# Shaping a nanobody against a bacterial nucleotidyl transferase domain

The target is a polymerase nucleotidyl transferase domain-containing protein from bacteria.

Target sequence: MVELKEIESLSKRIVKEFNPERIILFGSYAYGEPGPDSDVDLLVILRFEGRNFWKSLEILNRVNPSFPLELLARRPEDTSRRYSEGDPLIREALDRGKVLYERNG

Starting nanobody, our first reference, numbered sequentially along the chain: QVQLVESGGGLVQAGGSLRLSCAASGFTSSIDVMNWFRRAPGKEREFVAAIEVSIDDTFYTDSVQGRFTISRDHAKNTVSLQMNSLRPEDTAVYYCAAASRLRRYWHFYWGQGTRVTVSA

In silico complex, binder last:
Amino acid sequence: MVELKEIESLSKRIVKEFNPERIILFGSYAYGEPGPDSDVDLLVILRFEGRNFWKSLEILNRVNPSFPLELLARRPEDTSRRYSEGDPLIREALDRGKVLYERNG
Amino acid sequence: QVQLVESGGGLVQAGGSLRLSCAASGFTSSIDVMNWFRRAPGKEREFVAAIEVSIDDTFYTDSVQGRFTISRDHAKNTVSLQMNSLRPEDTAVYYCAAASRLRRYWHFYWGQGTRVTVSA
């Protein structure tokens, strides 16, 4: 079972290393009942070039979490588009997630 | 049983070349990404290069871009790292790592490492 302070500490490392626009905690740790084997789910919204796949892995590899983590890197414009298109994961993250970090907010 | 077997490390003079190899076996699911990491004495492990197995797309850390080439043998789940124009700062233990997606979670598996020493 991962404590919120560990998740927040990881979020701060991501901010320092990657300067994201927003980090959102979603899934069971945000609005469910996490168990011992539950993954932490983070949506990291930032500007970058190239594939989401490589950016997500780059961030994961750099922060090297000590707990199970699903990390999704997405561009702000792609996030907005997917939200308007009804993407279930993006909609749930943005509608029900906990904002851990927001630039200028 | 998951196994990553690295080879090809050694001592080389600056400006030289070396080819590392890594064989992966024992996986019950597909390997999605093969990686190389390195750890220099007294430093944290750092990412070097990766290849996405299904389409052979590659990704490199900036300091090796243009000097190192990751490639793989599609038939055998092996990955190689061709290291050209080596510099003393490339001295490190190089680790092969395989990443496999199980459900929603990335699982990383690590080799034992192979030492590369680049002398002036």

All structures and effects described here come from computation, and none has been measured in an experiment.

## Around the target's helix

In the binder's CDR1, V33 rests against F53, W54 and L57 on a target helix. Is V33A a neutral change as far as binding goes? No, it is predicted to be detrimental. The mutant has no reliable bound structure, but alanine is probably too small to cover this hydrophobic patch.

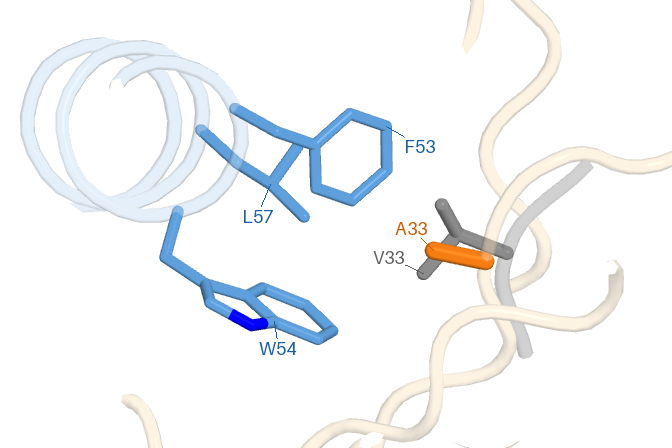
V33A beside target F53, W54 and L57, with the old side chain in gray, the new one in orange and target residues in blue. These views use one predicted model apiece and draw its polar contacts as dashes; the text goes by what most predictions agree on, which may be fewer bonds.

In CDR3, L102 makes no lasting contact, while F108 lies against target N61. Would L102I with F108W tighten or loosen the grip on the target? Loosen it, by prediction. No dependable binding arrangement emerges. The larger tryptophan may be awkward to fit, though either substitution could be responsible.

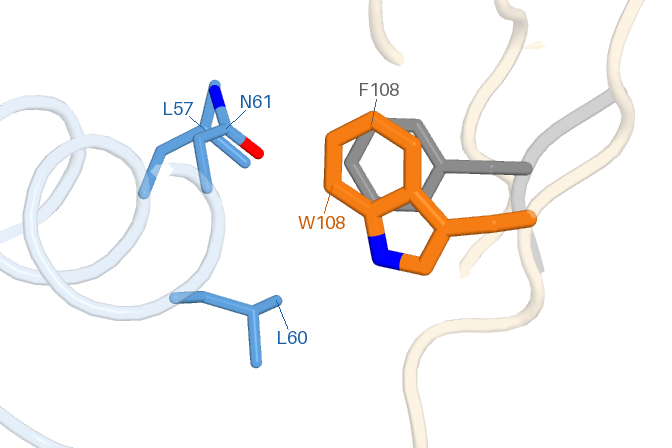
F108W with target L57, L60 and N61.

I55, in CDR2, only grazes target R51. Does I55Q weaken binding? Yes, predicted binding falls sharply, and the mutant cannot be placed on the target with confidence. So faint a contact does not explain so large a loss. Perhaps isoleucine supports the loop's shape in a way that polar glutamine cannot.

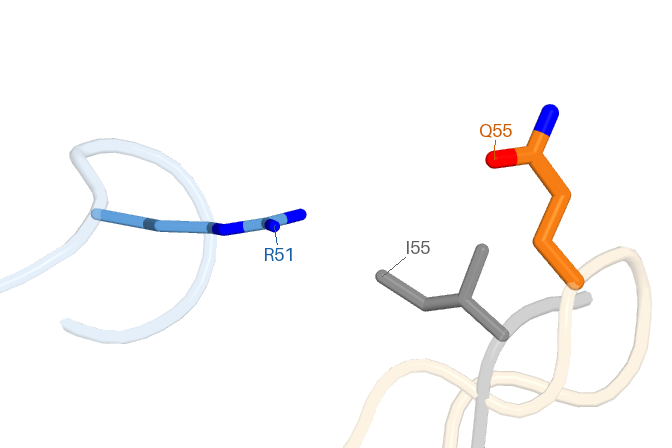
I55Q near target R51.

## CDR3 along the target's strand and loops

D32 in CDR1 has no regular partner on the target, and R104 in CDR3 forms a salt bridge with target D41. Would a mutant carrying D32V and R104K outcompete the reference? Yes, plausibly it would, by a wide predicted margin, and it becomes the new reference.

The binder shifts its position. V32 now meets target F53, while K104 lies against target D39, hydrogen-bonds to the backbone of D37 and pairs backbone to backbone with L69. Binder R101 gains a salt bridge to target D39 and a hydrogen bond to the L69 backbone, and binder Y105 reaches target S66. In exchange, binder F37 leaves target N61, binder E52 loses its salt bridge to target R51, and binder D57 stops packing against target W54.

Valine probably suits an aromatic neighbor better than aspartate does, and lysine may let CDR3 settle against the target's strand. This mutant cannot separate the two effects.

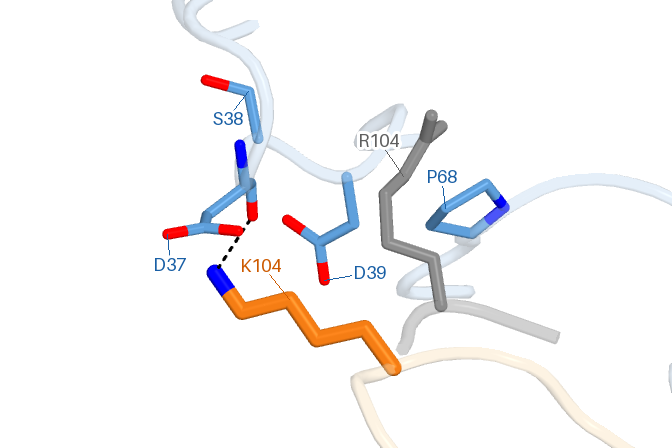
R104K with target D37, S38, D39 and P68, the old binder overlaid on the new pose.

Binder W106 now nestles against target L57, L60 and P65 and hydrogen-bonds to the backbone of L69. Does W106L represent an improvement in binding? No, it is a large computed regression, with no trustworthy complex to inspect. Leucine is hydrophobic too, but it lacks the broad ring and the ring NH that probably let tryptophan link the target's helix and strand.

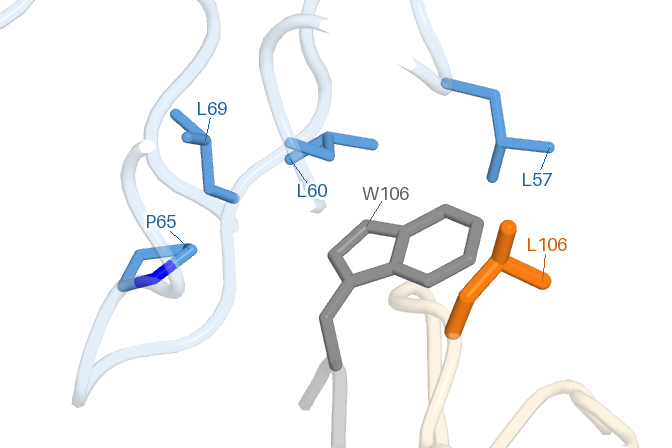
W106L among target L57, L60, P65 and L69.

Binder K104 engages target D37, D39 and L69, and binder F108 now touches target L60, N61 and N64. Is K104R with F108Y a neutral change? No, the pair is expected to harm binding.

R104 forms salt bridges with target D39 and D41 and touches E70, and Y108 hydrogen-bonds to target N61. Binder E52 and F59 also regain target R51 and E58, respectively. However, binder R101 loses its bonds to target D39 and L69, and binder Y105 leaves target S66. The added salt bridges apparently do not make up for the altered seating of CDR3, though tyrosine may carry its own cost.

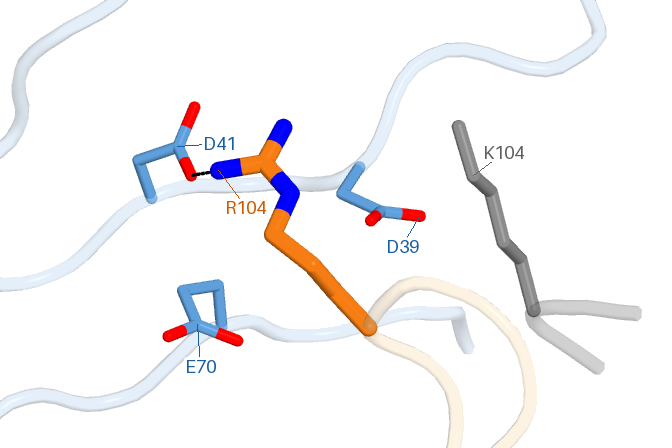
K104R with target D39, D41 and E70, the old binder superimposed on the new pose.

## CDR2, CDR1 and their neighbors

The binder's V53, in CDR2, has no consistent contact with the target. Would V53L tighten or loosen the grip? Loosen it considerably, according to the prediction.

The leucine finds no partner either, yet the binder moves. Its E52, D57 and K104 pick up contacts with target R51, W54 and E70, respectively. Meanwhile, R101 loses its salt bridge to target D39, and both R101 and K104 lose their hydrogen bonds to target L69. Extra bulk in CDR2 may thus disturb the fit of CDR3.

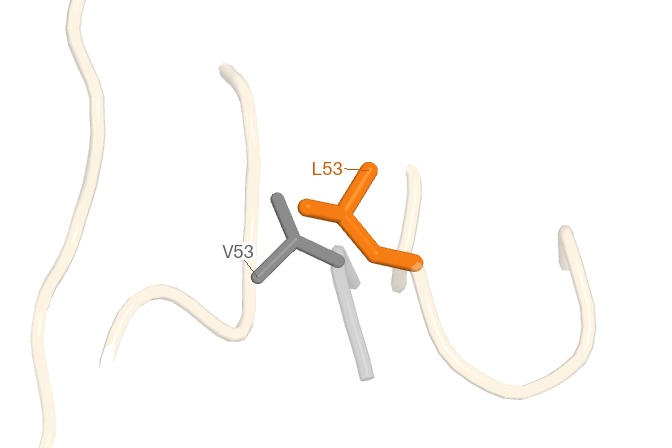
V53L, with no target residue near enough to be drawn.

T58 in CDR2 just brushes target W54, while Y105 in CDR3 lies along the target loop of S66, F67 and P68. Does T58L with Y105F weaken binding? Yes, the predicted loss is large. L58 makes no stable contact, and F105 keeps target F67 and P68 but loses S66. The tyrosine hydroxyl may help the fit against that loop, or leucine may unsettle CDR2.

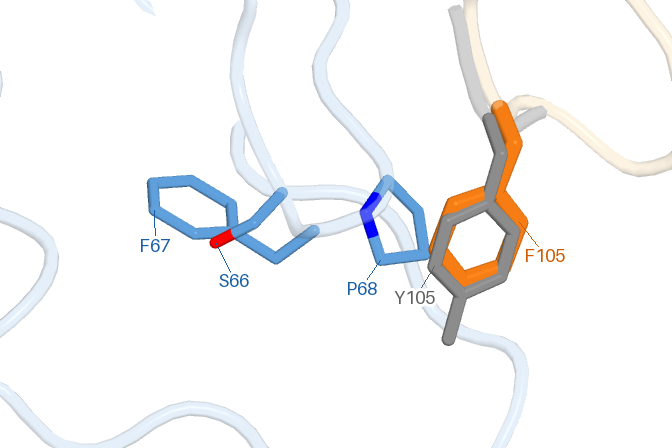
Y105F against target S66, F67 and P68.

Back in CDR1, V33 is the residue we saw facing target F53, W54 and L57. Would the V33I mutant outcompete the reference? No, it is expected to lose badly, and no convincing bound structure is found. Alanine was also unfavorable in the starting design, which suggests a space closely matched to valine, where even an extra methylene group is too much.

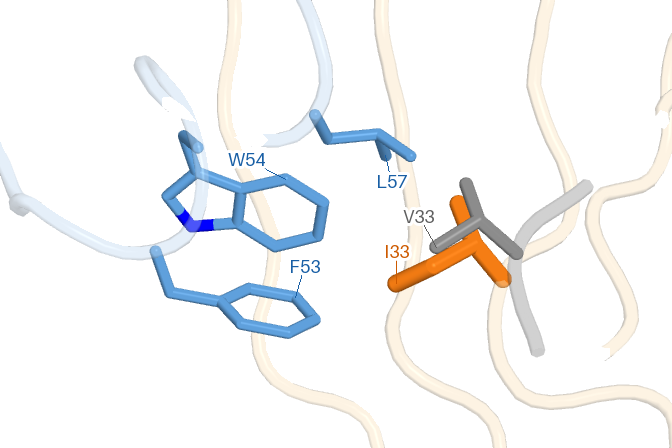
V33I beside target F53, W54 and L57.

T28, also in CDR1, makes no sustained contact with the target. Does T28I represent an improvement in binding? Yes, a predicted improvement, and the reference now carries it along with D32V and R104K. I28 has no steady partner either, and binder D57 loses its hydrogen bond to target W54. The contacts do not explain the gain, though an effect on the shape of CDR1 is possible.

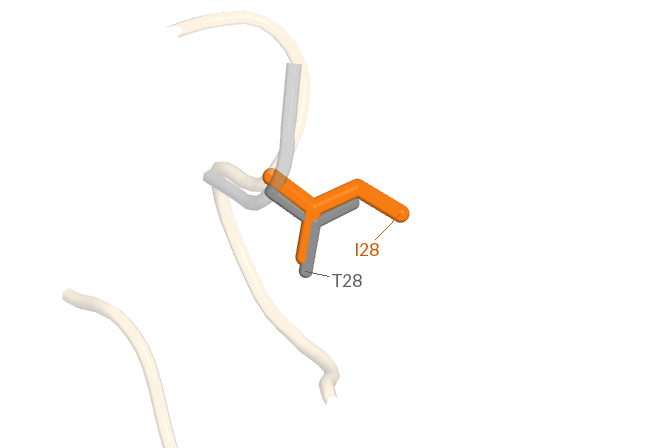
T28I, with no target residue close enough to show.

In CDR2, A50 sits against target W54, which the neighboring binder residue I51 only skims. Is A50I with I51Y neutral for binding? No, it is computed to be strongly detrimental.

I50 still touches target W54, and Y51 has no lasting contact. Binder V33 and E52, however, both come away from W54, and binder W106 leaves target P65. A larger side chain at 50 may hold W54 away from its other partners, or tyrosine at 51 may distort the loop.

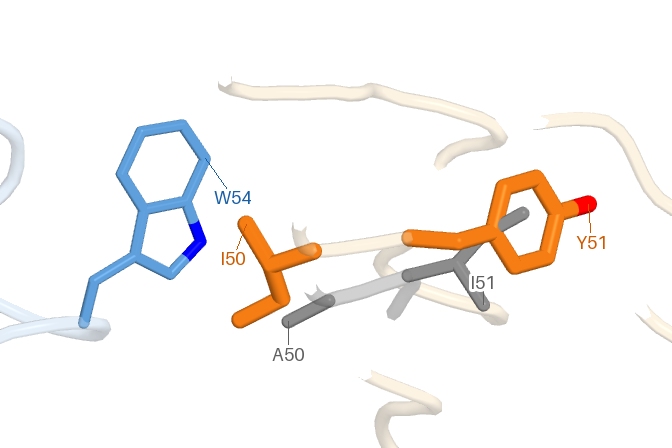
A50I and I51Y with target W54.

Binder V53 still has no regular target contact, and binder F108 still meets target L60, N61 and N64. Would V53L with F108W tighten or loosen the grip? The modelled grip loosens.

Leucine again finds no partner. W108 touches target L57 and N61, giving up L60 and N64. Binder F37 regains target N61 and binder D57 regains target W54, but binder W106 loses target P65. The setback is milder than with V53L alone, although the reference has changed, so we cannot conclude that tryptophan compensates.

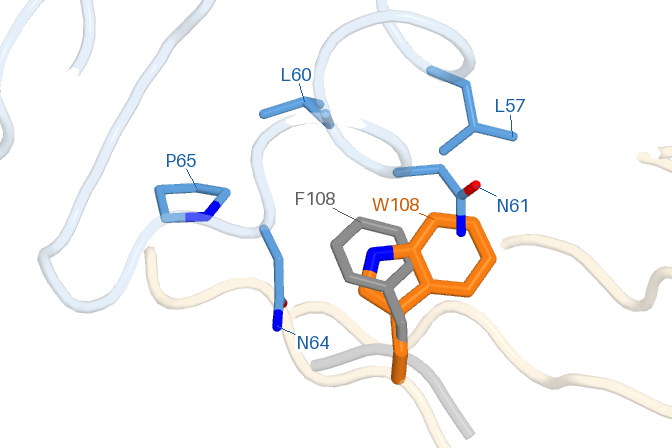
F108W among target L57, L60, N61, N64 and P65.

## Charged and aromatic contacts across the interface

In the current reference, E52 of CDR2 forms a salt bridge with target R51 and rests on F53 and W54, while L102 of CDR3 has no steady partner. Does E52R with L102I weaken binding? No, it is predicted to strengthen it, and both substitutions join the reference.

R52 keeps the packing against target F53 and W54, and I102 remains without a stable contact. The salt bridge goes, as does the contact of binder W106 with target P65, but the backbone of binder T58 gains a hydrogen bond to target R51. Arginine's flat, positive tip often sits well on aromatic rings, which may explain the gain, though an indirect contribution from I102 cannot be excluded.

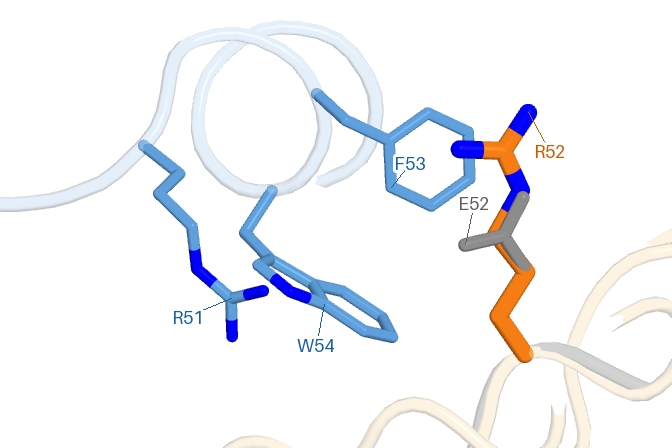
E52R with target R51, F53 and W54.

F59 in CDR2 leans on target W54. R101 in CDR3 forms salt bridges with target D39 and E70 and hydrogen-bonds to the backbone of L69. Would a mutant with F59I and R101I outcompete the reference? No, the prediction has it far behind. I59 still reaches target W54, but I101 holds none of arginine's partners. Removing a positive charge from this acidic patch is the likelier cause, although losing the ring at 59 may add to it.

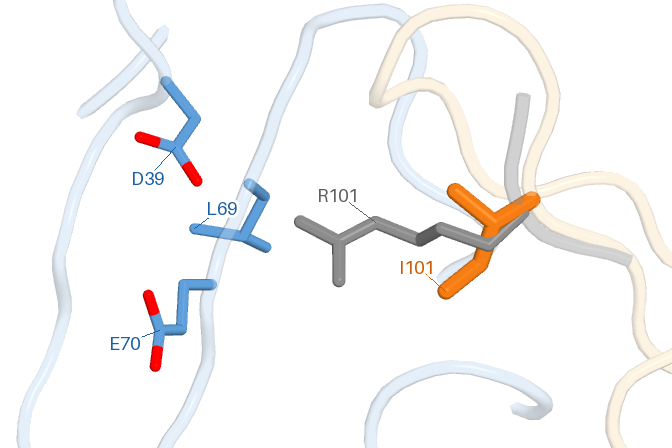
R101I with target D39, L69 and E70.

Binder R52 lies on target F53 and W54, and binder R101 ties together target D39, L69 and E70. Does R52E with R101K represent an improvement? No, it is a steep regression in predicted binding.

E52 keeps the aromatic contacts without recovering its salt bridge, and binder T58 loses its hydrogen bond to target R51. K101 holds only target E70. Charge alone may not be enough at 101, since arginine's forked tip can reach more partners than lysine's amine, but the reversal at 52 may share the blame.

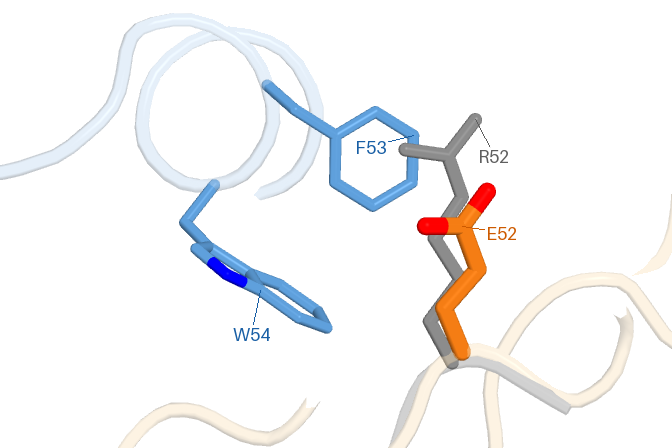
R52E beside target F53 and W54.

Binder V32 by now only brushes target F53, while binder W106 contacts target L57 and L60 and bonds to the backbone of L69. Is V32I with W106P a neutral change? No, it is predicted to be highly detrimental, and the bound structure is uncertain. Proline removes the aromatic ring and constrains the backbone. Given the result for W106L, it is the main suspect, though V32I is not tested alone.

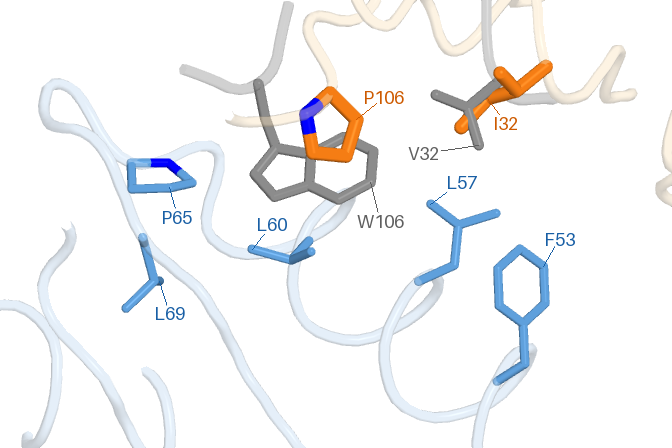
W106P and V32I with target F53, L57, L60, P65 and L69.

Binder R52 covers target F53 and W54, and binder K104 touches target D39 and P68 while pairing with the backbone of L69. Would R52Y with K104V tighten or loosen the grip? Loosen it greatly, as computed, leaving no reliable placement on the target. Valine removes a positive charge beside an acidic loop, and tyrosine may be too rigid to lie as arginine does. Either could account for the loss.

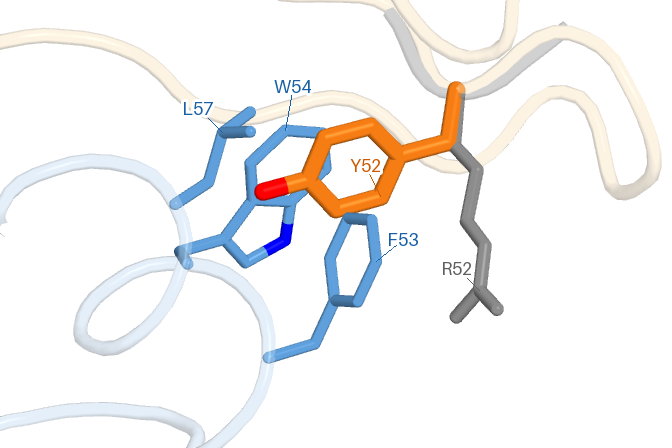
R52Y with target F53, W54 and L57, the mutant overlaid on the reference's pose.

## The whole interface

The best design overall carries T28I, D32V, E52R, L102I and R104K. It is predicted to bind far better than the starting nanobody, and its interface is modelled with confidence.

Final sequence: QVQLVESGGGLVQAGGSLRLSCAASGFISSIVVMNWFRRAPGKEREFVAAIRVSIDDTFYTDSVQGRFTISRDHAKNTVSLQMNSLRPEDTAVYYCAAASRIRKYWHFYWGQGTRVTVSA

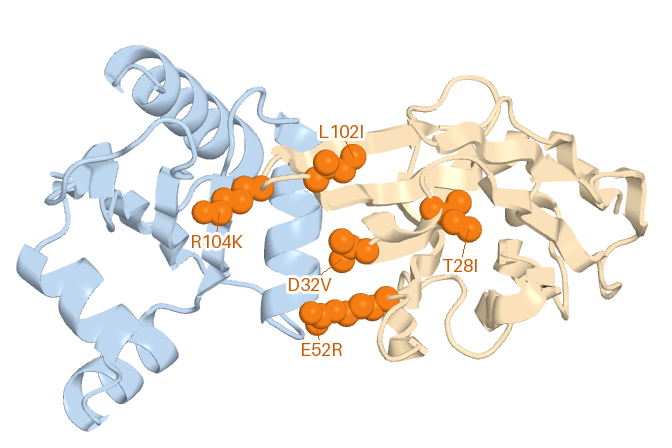
The final complex, with the target in pale blue, the binder in pale orange and the side chains that differ from the start as orange spheres.

What, then, does this target want from a binder? Over its F53, W54 and L57, the predictions favor closely fitted packing from binder V33, A50, R52 and F59, with binder D57 and the backbone of T58 holding target R51 alongside. Farther along the helix, they favor tryptophan at binder position 106, which also reaches the backbone of target L69, and phenylalanine at 108.

At the target's acidic D39 and E70, the favored design places arginine at 101. Lysine at 104 pairs its backbone with the target's strand, and tyrosine at 105 follows the adjoining loop. Hydrophobic residues at binder positions 28 and 32 accompany predicted gains despite little direct contact.

The predictions argue against resizing binder V33, replacing W106, enlarging V53 or putting glutamine at 55. Less directly, the paired substitutions warn against crowding positions 50 and 51 or giving up R101. Above all, they favor keeping the helix snugly covered and CDR3 seated on the strand, even at the cost of a salt bridge elsewhere.